# A nanobody interface on a fungal ubiquitin-like domain

The surface that the nanobody covers on its target, a ubiquitin-like domain-containing protein from Tulasnella calospora MUT 4182, consists mostly of loops and strands, with basic side chains alongside aliphatic and aromatic ones. All structures and binding effects described here are computed, not measured.

Target sequence: MSDFKLIVTDKLGRQVTVTANPSTTVDQLKELVADKTGLSGPEIILGKKNTYVIYSNGTATLSNYKIDERTPLFMRQ

Starting nanobody: QVQLQESGGGLVQAGGSLRLSCAVSGSISSLNDVDWYRQAPGKQRELVASLTRGGRTNYADSVKGRFTITRDNAKNTVYLQMNSLKPEDTAVYYCHAVRVIIPGGDRIQPYWGQGTQVTVSS

Predicted starting complex, target first:
């Protein structure tokens, strides 16, 4: 099971890159983004970029949501 | 259902100020982030300012330091204070908001206002 990079884009088009793996939970991913951006992790809402889909289950893993290195992510607060 | 109605646009000379209002029909507290977009003739709609539920603000570089977004939950209103206006700020300004829908679906519901014209003369 290998780590991979995820690109998370905000509403202004700014990007942050985080390293995760298939067992990373959504809550853990929020904290990785928070660490790089200075945001509050619990206030971050993650979704699939260019869709209306959000990943609301904080204990679900990236593999549960089928998120991999090719999945573009979007964040809002 | 949420509806957004902008007001406060008009004609102003360069260097002047305007305050736009976005009245929310329904509870503004049910909305997540609230934004102002603008669209000049022949150009794509662009994000101008964003205000998160937690109070964090973000601005496009072209307006940073001149525009301020605020929110008054008691009045169900979002404001955009626009100072030091320039002719290139001429556009239709749109209020935009989202509501996060959980449970029942992991999704967002977007809402748009009708827009208000801002014209800055030299």
């Amino acid at each position: 099971m290998s780590d991979f990079k995820l690109i998370v884009t905000d509403k202004l088009g700014r990007q942050v890159t985080v390293t995760a793996n298939p067992s990373t939970t959504v809550d853990q991913l929020k904290e990785l983004v928070a660490d790089k951006t200075g945001l509050s992790g619990p206030e971050i809402i993650l979704g699939k970029k260019n869709t209306y889909v959000i990943y609301s289950n904080g204990t679900a893993t990236l593999s549960n949501y089928k998120i991999d290195e090719r999945t573009p992510l979007f964040m809002r607060q | 259902q949420v509806q957004l109605q902008e007001s406060g646009g008009g004609l102003v000379q360069a260097g002047g100020s305007l305050r736009l209002s976005c009245a929310v029909s329904g509870s503004i507290s049910s909305l997540n982030d609230v934004d102002w977009y603008r669209q000049a003739p022949g150009k794509q709609r662009e994000l101008v300012a964003s205000l998160t539920r937690g109070g964090r603000t973000n601005y496009a570089d072209s307006v940073k330091g001149r525009f301020t977004i605020t929110r008054d939950n008691a009045k169900n209103t979002v404001y955009l204070q626009m100072n030091s206006l320039k002719p290139e700020d001429t556009a239709v300004y749109y209020c935009h908001a989202v509501r996060v829908i959980i449970p029942g679906g992991d999704r967002i519901q977007p809402y748009w206002g009708q827009g208000t014209q801002v014209t800055v003369s030299s």

Residues are numbered sequentially along each chain, not by an antibody scheme. Initially, binder D33 and D35 in CDR1 form salt bridges with target K11, and D33 also pairs with target R76. Framework residue L47 rests against target K11 and L12. CDR2 meets target K11, L12, R14, L39 and Q77, while CDR3 makes backbone hydrogen bonds with target Y52 and I54. Each mutant is made from, and compared with, the parent sequence, meaning the best design so far.

## Contacts across the three binding loops

N32Q, V100I and D106E: predicted binding holds steady, and the parent sequence stays. Q32 lies against target I45 and hydrogen-bonds to the backbone of target Q77, while I100 gains packing with target I54. E106 keeps its backbone bond to I54 but loses its packing there and its hydrogen bond to target S56. Gains and losses may cancel.

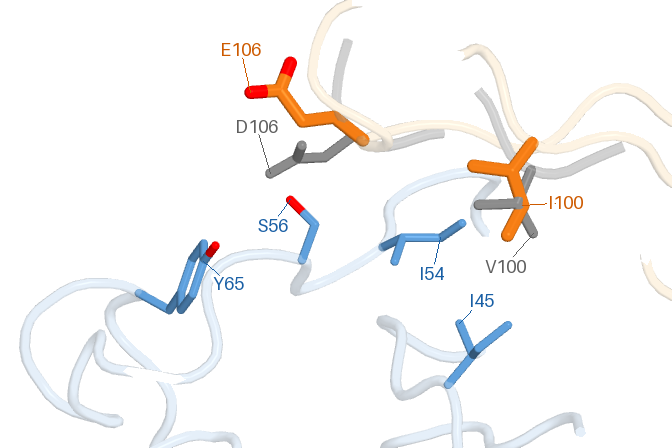
D106E and V100I near target I45, I54 and S56, with old side chains in gray, new ones in orange and target residues in blue. In every panel, a dashed line is a polar contact in that particular model; the description keeps to bonds found in a majority of the models.

With R56V, the binder is expected to bind about as tightly, and the mutation is not kept. Arginine lies against target L39, whereas valine only grazes target Q77, suggesting that the L39 contact contributes little here.

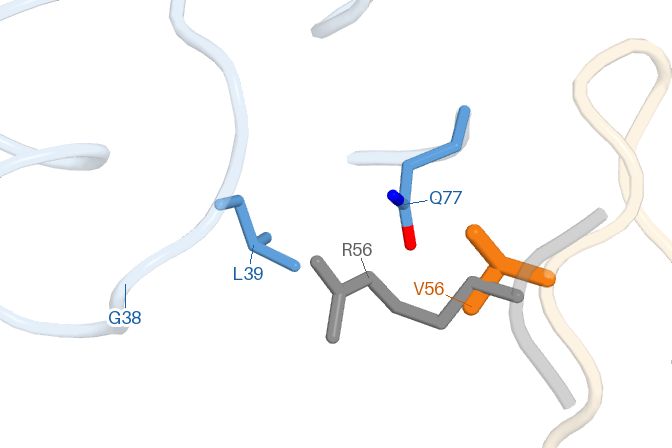
R56V beside target L39 and Q77.

For D35L, R53H and R56W together, predicted binding gets far worse. In the parent sequence, D35 pairs with target K11, R53 brushes target Q77 and R56 meets target L39. The mutant cannot be placed reliably on the target. Removing the lysine's acidic partner is a plausible cause, although this mutant does not isolate it.

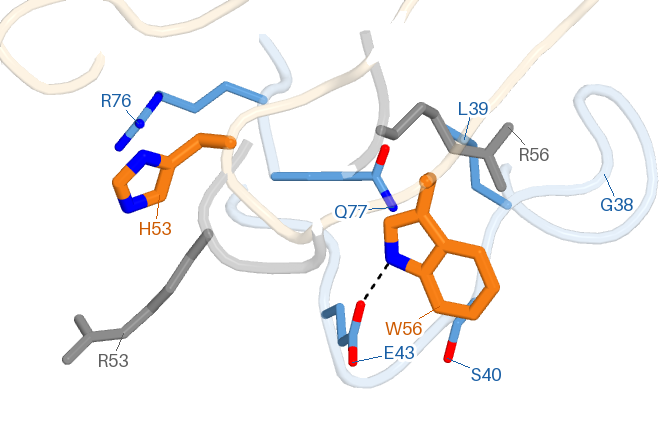
R56W and R53H near target L39, E43 and Q77.

The computed outcome of S50L, T52D and I102F is weaker engagement. Leucine cannot reproduce the hydrogen bond from S50 to target K11, aspartate brings a charge where T52 meets target Q77, and phenylalanine adds bulk where I102 meets target S56. No dependable structure emerges to distinguish these possibilities.

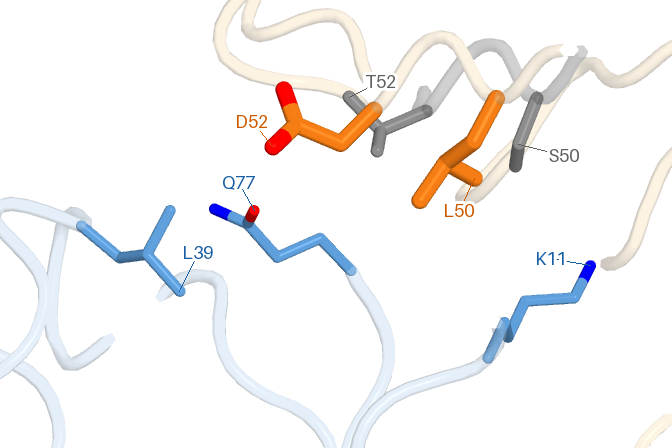
T52D and S50L near target K11, L39 and Q77.

G54Y: predicted binding improves, and the mutant becomes the parent sequence. Glycine makes no lasting contact, whereas the tyrosine reaches from CDR2 to target E43, in a helix, probably extending the buried surface. Elsewhere, binder R107 settles against target Y52.

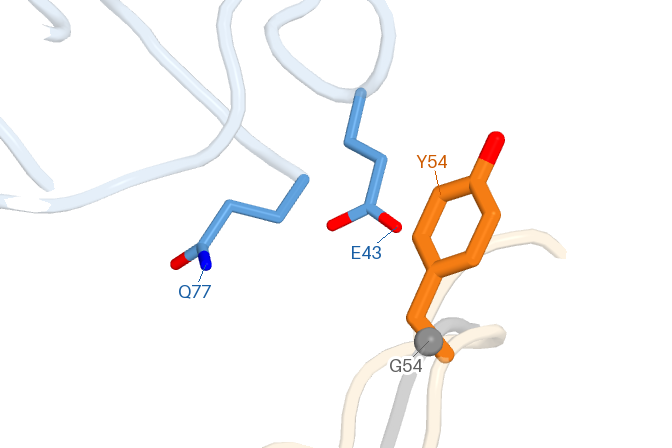
G54Y beside target E43 and Q77.

With N32H, N58E and I108L, the binder is expected to bind more tightly, and all three are carried forward. H32 turns glancing contacts with target I45 and Q77 into packing. E58 replaces a hydrogen bond to target R14 with a salt bridge and lies against target L12. L108 retains the backbone bond and packing with target Y52 and adds target I54, F74 and R76, although binder I102 loses its packing with target S56. Both charge pairing and a fuller hydrophobic fit could contribute.

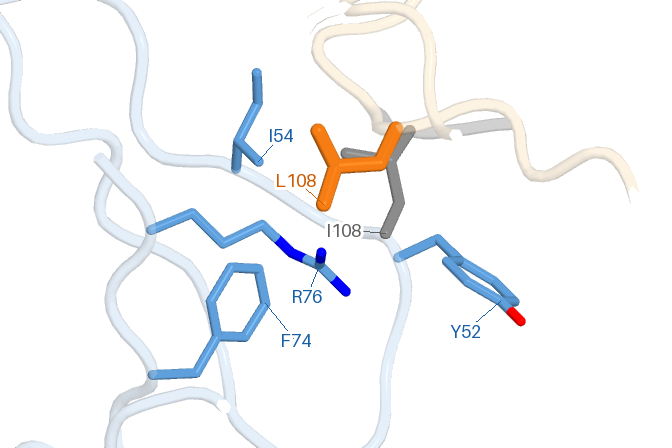
I108L among target Y52, I54, F74 and R76.

## CDR3 and the surface around target Y52

When it comes to P110R, modelled binding gets much worse, and no trustworthy bound arrangement is found. Proline sits against the ring of target Y52 and restrains the CDR3 backbone. A long, flexible, charged side chain probably serves neither role as well.

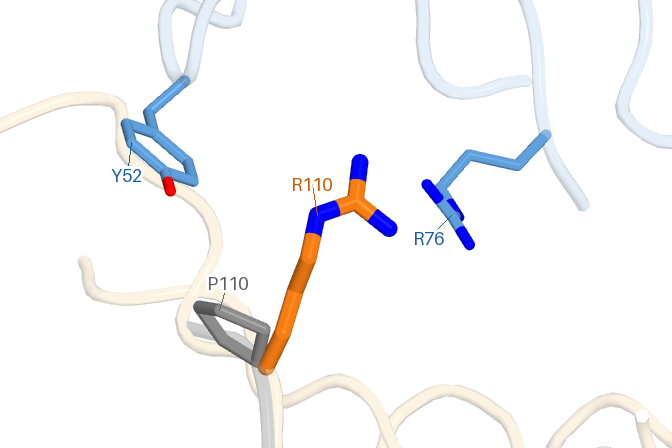
P110R near target Y52 and R76.

The predicted outcome of R99K and P103V is an improvement, and both enter the parent sequence. Neither position touches the target consistently, before or after, and binder D33 and L108 lose their contacts with target R76. The contacts do not explain the gain, which might arise from the shape of the loop.

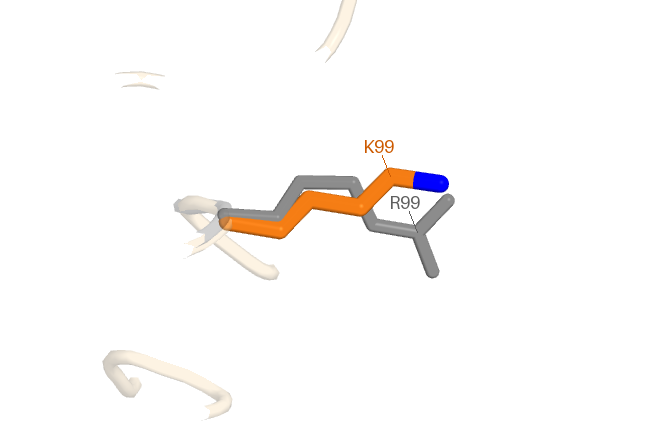
R99K, with no target residue close enough to be drawn.

Y54H and L108N: predicted binding deteriorates sharply, leaving the bound geometry uncertain. In the parent sequence, Y54 meets target E43 and L108 lies against target I54 and F74. A polar amide should suit that hydrophobic patch poorly, but the histidine may share responsibility.

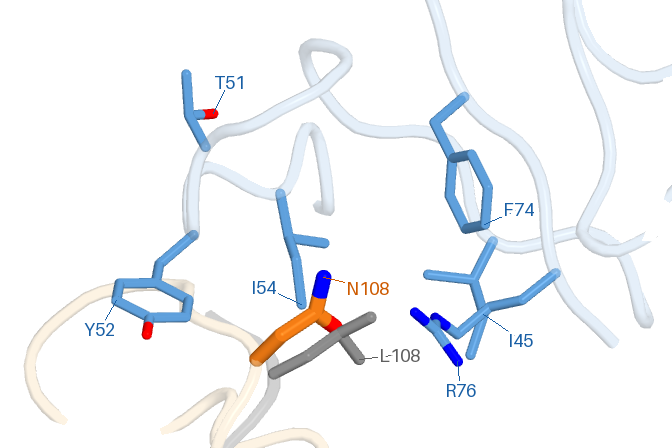
L108N among target Y52, I54, F74 and R76.

## The edge at target E43 and Q77

With Y54R, the binder is expected to bind about as tightly, so tyrosine stays. Arginine preserves the packing with target E43 and adds a salt bridge to it. The cost of desolvating and ordering the arginine may offset that attraction.

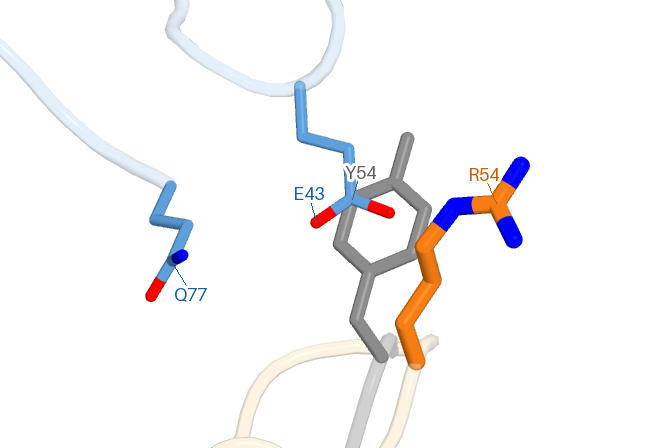
Y54R beside target E43 and Q77.

In the case of Y54D, computed binding gets worse. Aspartate loses the contact with target E43, and binder R56 leaves target L39. Taken with glycine, tyrosine and arginine, this suggests that the position benefits from a side chain that reaches E43 without repelling it.

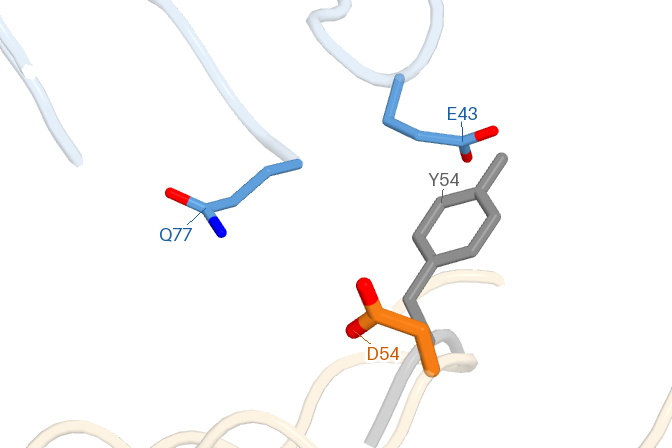
Y54D beside target E43 and Q77.

The modelled outcome of H32Y is a loss of binding strength. Histidine contacts target I45 and Q77, whereas tyrosine keeps only I45, so the larger ring may fit less well. Binder D33 and L108 regain target R76, evidently without compensating.

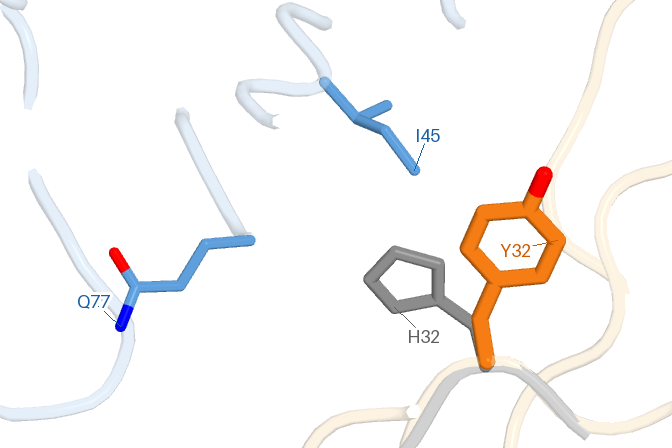
H32Y beside target I45 and Q77.

## The CDR3 backbone pairing and the site around target K11

D33E, R56H and D106H: predicted binding deteriorates. E33 pairs with target R76 as well as K11, and binder S50 gains packing with that lysine. H56 keeps its hydrogen bond and packing with target Q77 but loses target L39, while H106 preserves the contacts with target I54 and S56. These modest changes offer no clear explanation.

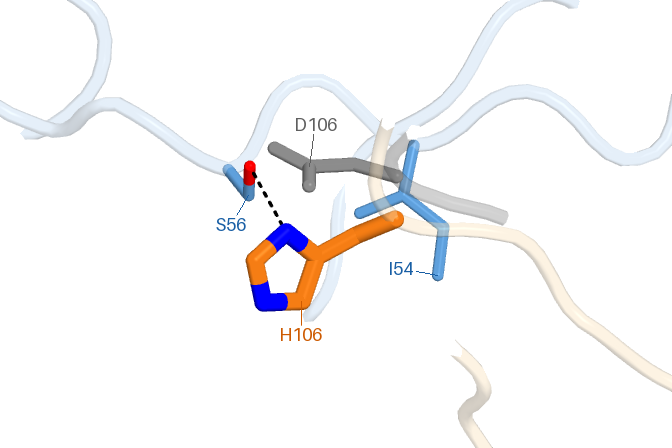
D106H beside target I54 and S56.

With Y54W, D106L and R107V, the binder is expected to bind far less tightly. W54 contacts target Q77 in addition to E43, and V107 packs against target Y52, which arginine only skims. L106 keeps its backbone bond and packing but loses the hydrogen bond to target S56. Binder D33 and L108 regain target R76, while R56 leaves target L39. Replacing two adjacent charged CDR3 residues with hydrophobic ones may be costly, but the effects are not separated.

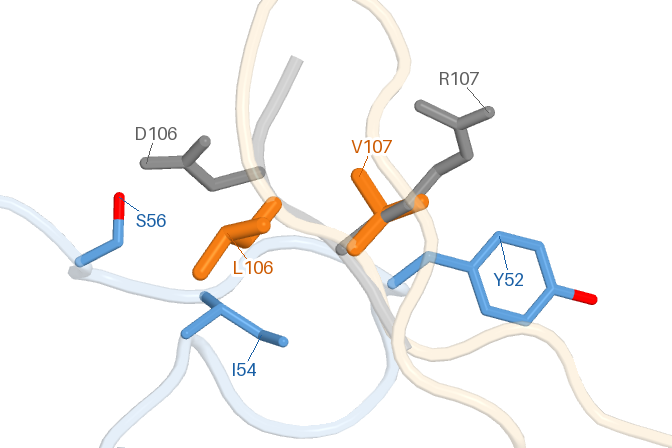
D106L and R107V near target Y52, I54 and S56.

For T52Y with P110S, predicted binding gets much worse. The new tyrosine keeps target Q77 and adds target K11, but serine scarcely reaches target Y52, on which proline rests. Binder D106 loses its backbone bond to target I54 and R56 leaves target L39, although D33 and L108 recover target R76. A loosened CDR3 is one plausible reading, and either mutation could contribute.

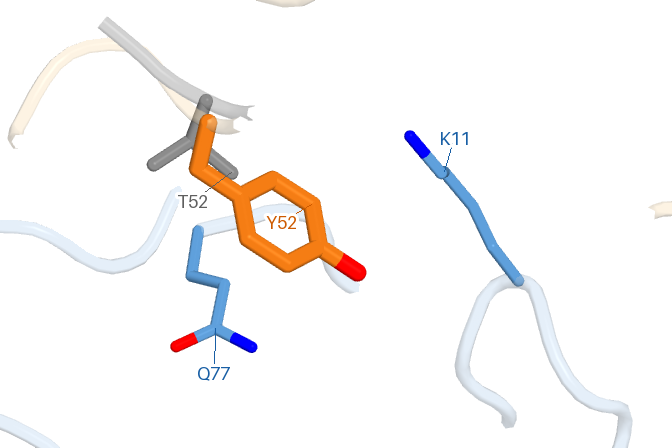
T52Y beside target K11 and Q77.

The computed outcome of D35W is a large loss of engagement, with no reliable model of the complex. Aspartate both packs against target K11 and pairs with its charge. Tryptophan removes that pairing and probably crowds the lysine.

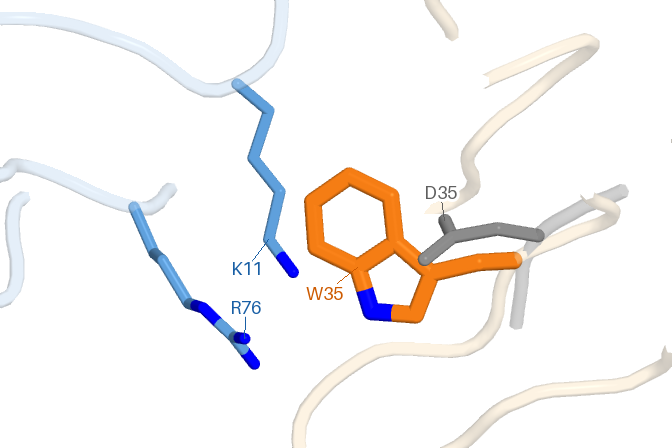
D35W near target K11 and R76.

I102L: predicted binding improves, and leucine joins the parent sequence. Isoleucine only grazes target S56, and leucine makes similarly light contact with target I54 and S56. So small a difference leaves the gain largely unexplained, though moving the side-chain branch away from the backbone may ease the loop's conformation.

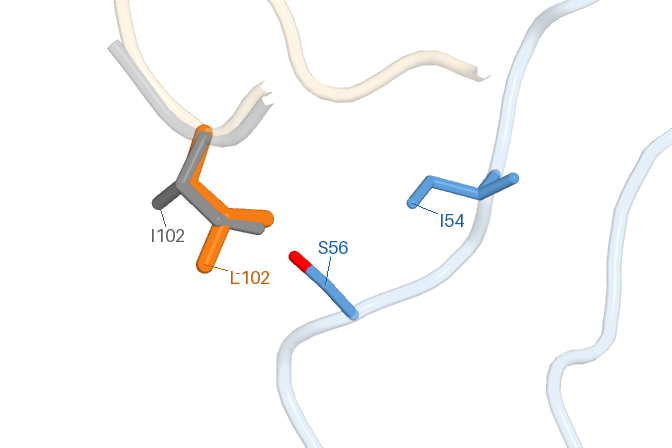
I102L near target I54 and S56.

With R107V alone, the binder is expected to bind far less tightly. Arginine skims target Y52, V53 and I54, while valine packs against Y52, so the contacts do not account for the loss. Charge or loop conformation may matter. This mutation could also explain much of the decline seen in combination with Y54W and D106L.

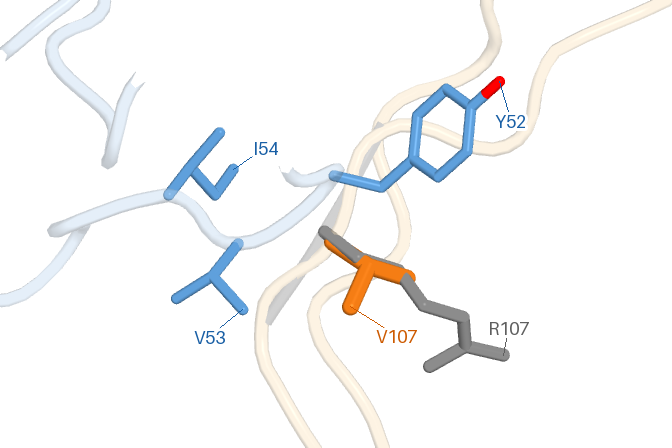
R107V near target Y52, V53 and I54.

As for D35Y, modelled binding gets worse. Tyrosine still lies against target K11, but the salt bridge disappears, as does the one from binder D33 to the same lysine. Packing alone appears to be a poor substitute for charge pairing here.

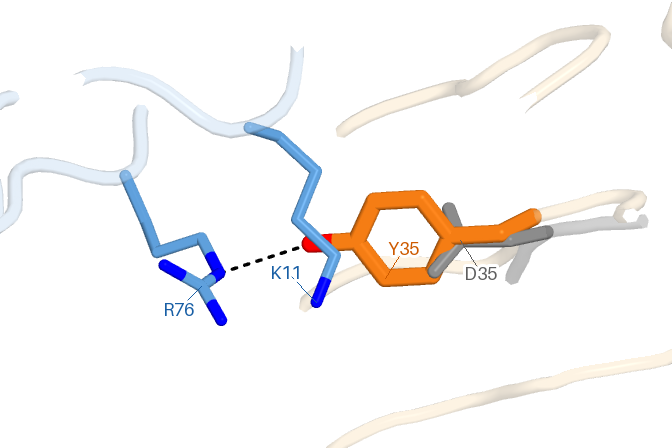
D35Y near target K11 and R76.

## The interface as a whole

The best design carries N32H, G54Y, N58E, R99K, I102L, P103V and I108L. It is predicted to bind far better than the starting nanobody, with moderate confidence in the modelled interface.

Final sequence: QVQLQESGGGLVQAGGSLRLSCAVSGSISSLHDVDWYRQAPGKQRELVASLTRYGRTEYADSVKGRFTITRDNAKNTVYLQMNSLKPEDTAVYYCHAVKVILVGGDRLQPYWGQGTQVTVSS

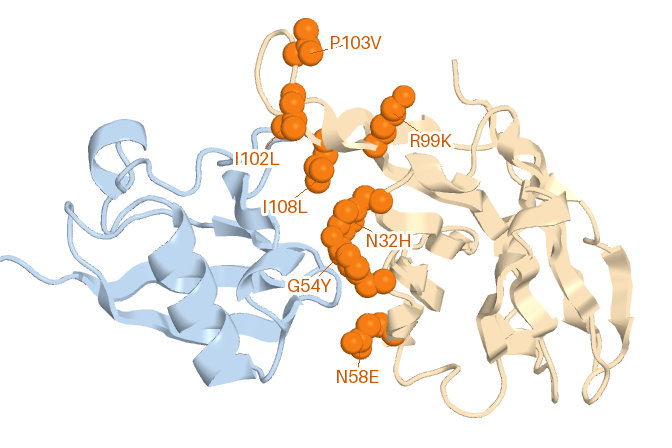
The final complex, with the target in pale blue, the binder in pale orange and side chains that differ from the start as orange spheres.

The predictions favor acidic side chains opposite the target's basic ones: binder D33 and D35 at target K11, and E58 at target R14, with framework L47 covering target K11 and L12. In CDR3, they favor backbone pairing through D106 and L108, a hydrophobic side chain at 108 against target I54 and F74, and proline at 110 against target Y52. At the edge, histidine is preferred to tyrosine at binder position 32, and position 54 suits a tyrosine or arginine that reaches target E43. The gains from H32, E58 and L108 are established only as a group, as are those from K99 and V103.

The predictions argue against bulky neutral residues at binder position 35, aspartate at 54, valine at 107, arginine at 110 and, less certainly, a polar residue at 108. Extra contacts, including those with target R76, do not reliably improve computed binding. Conversely, L102 and R107 are favored despite touching the target only lightly, which suggests that this surface asks for a suitably shaped CDR3 as well as complementary side chains.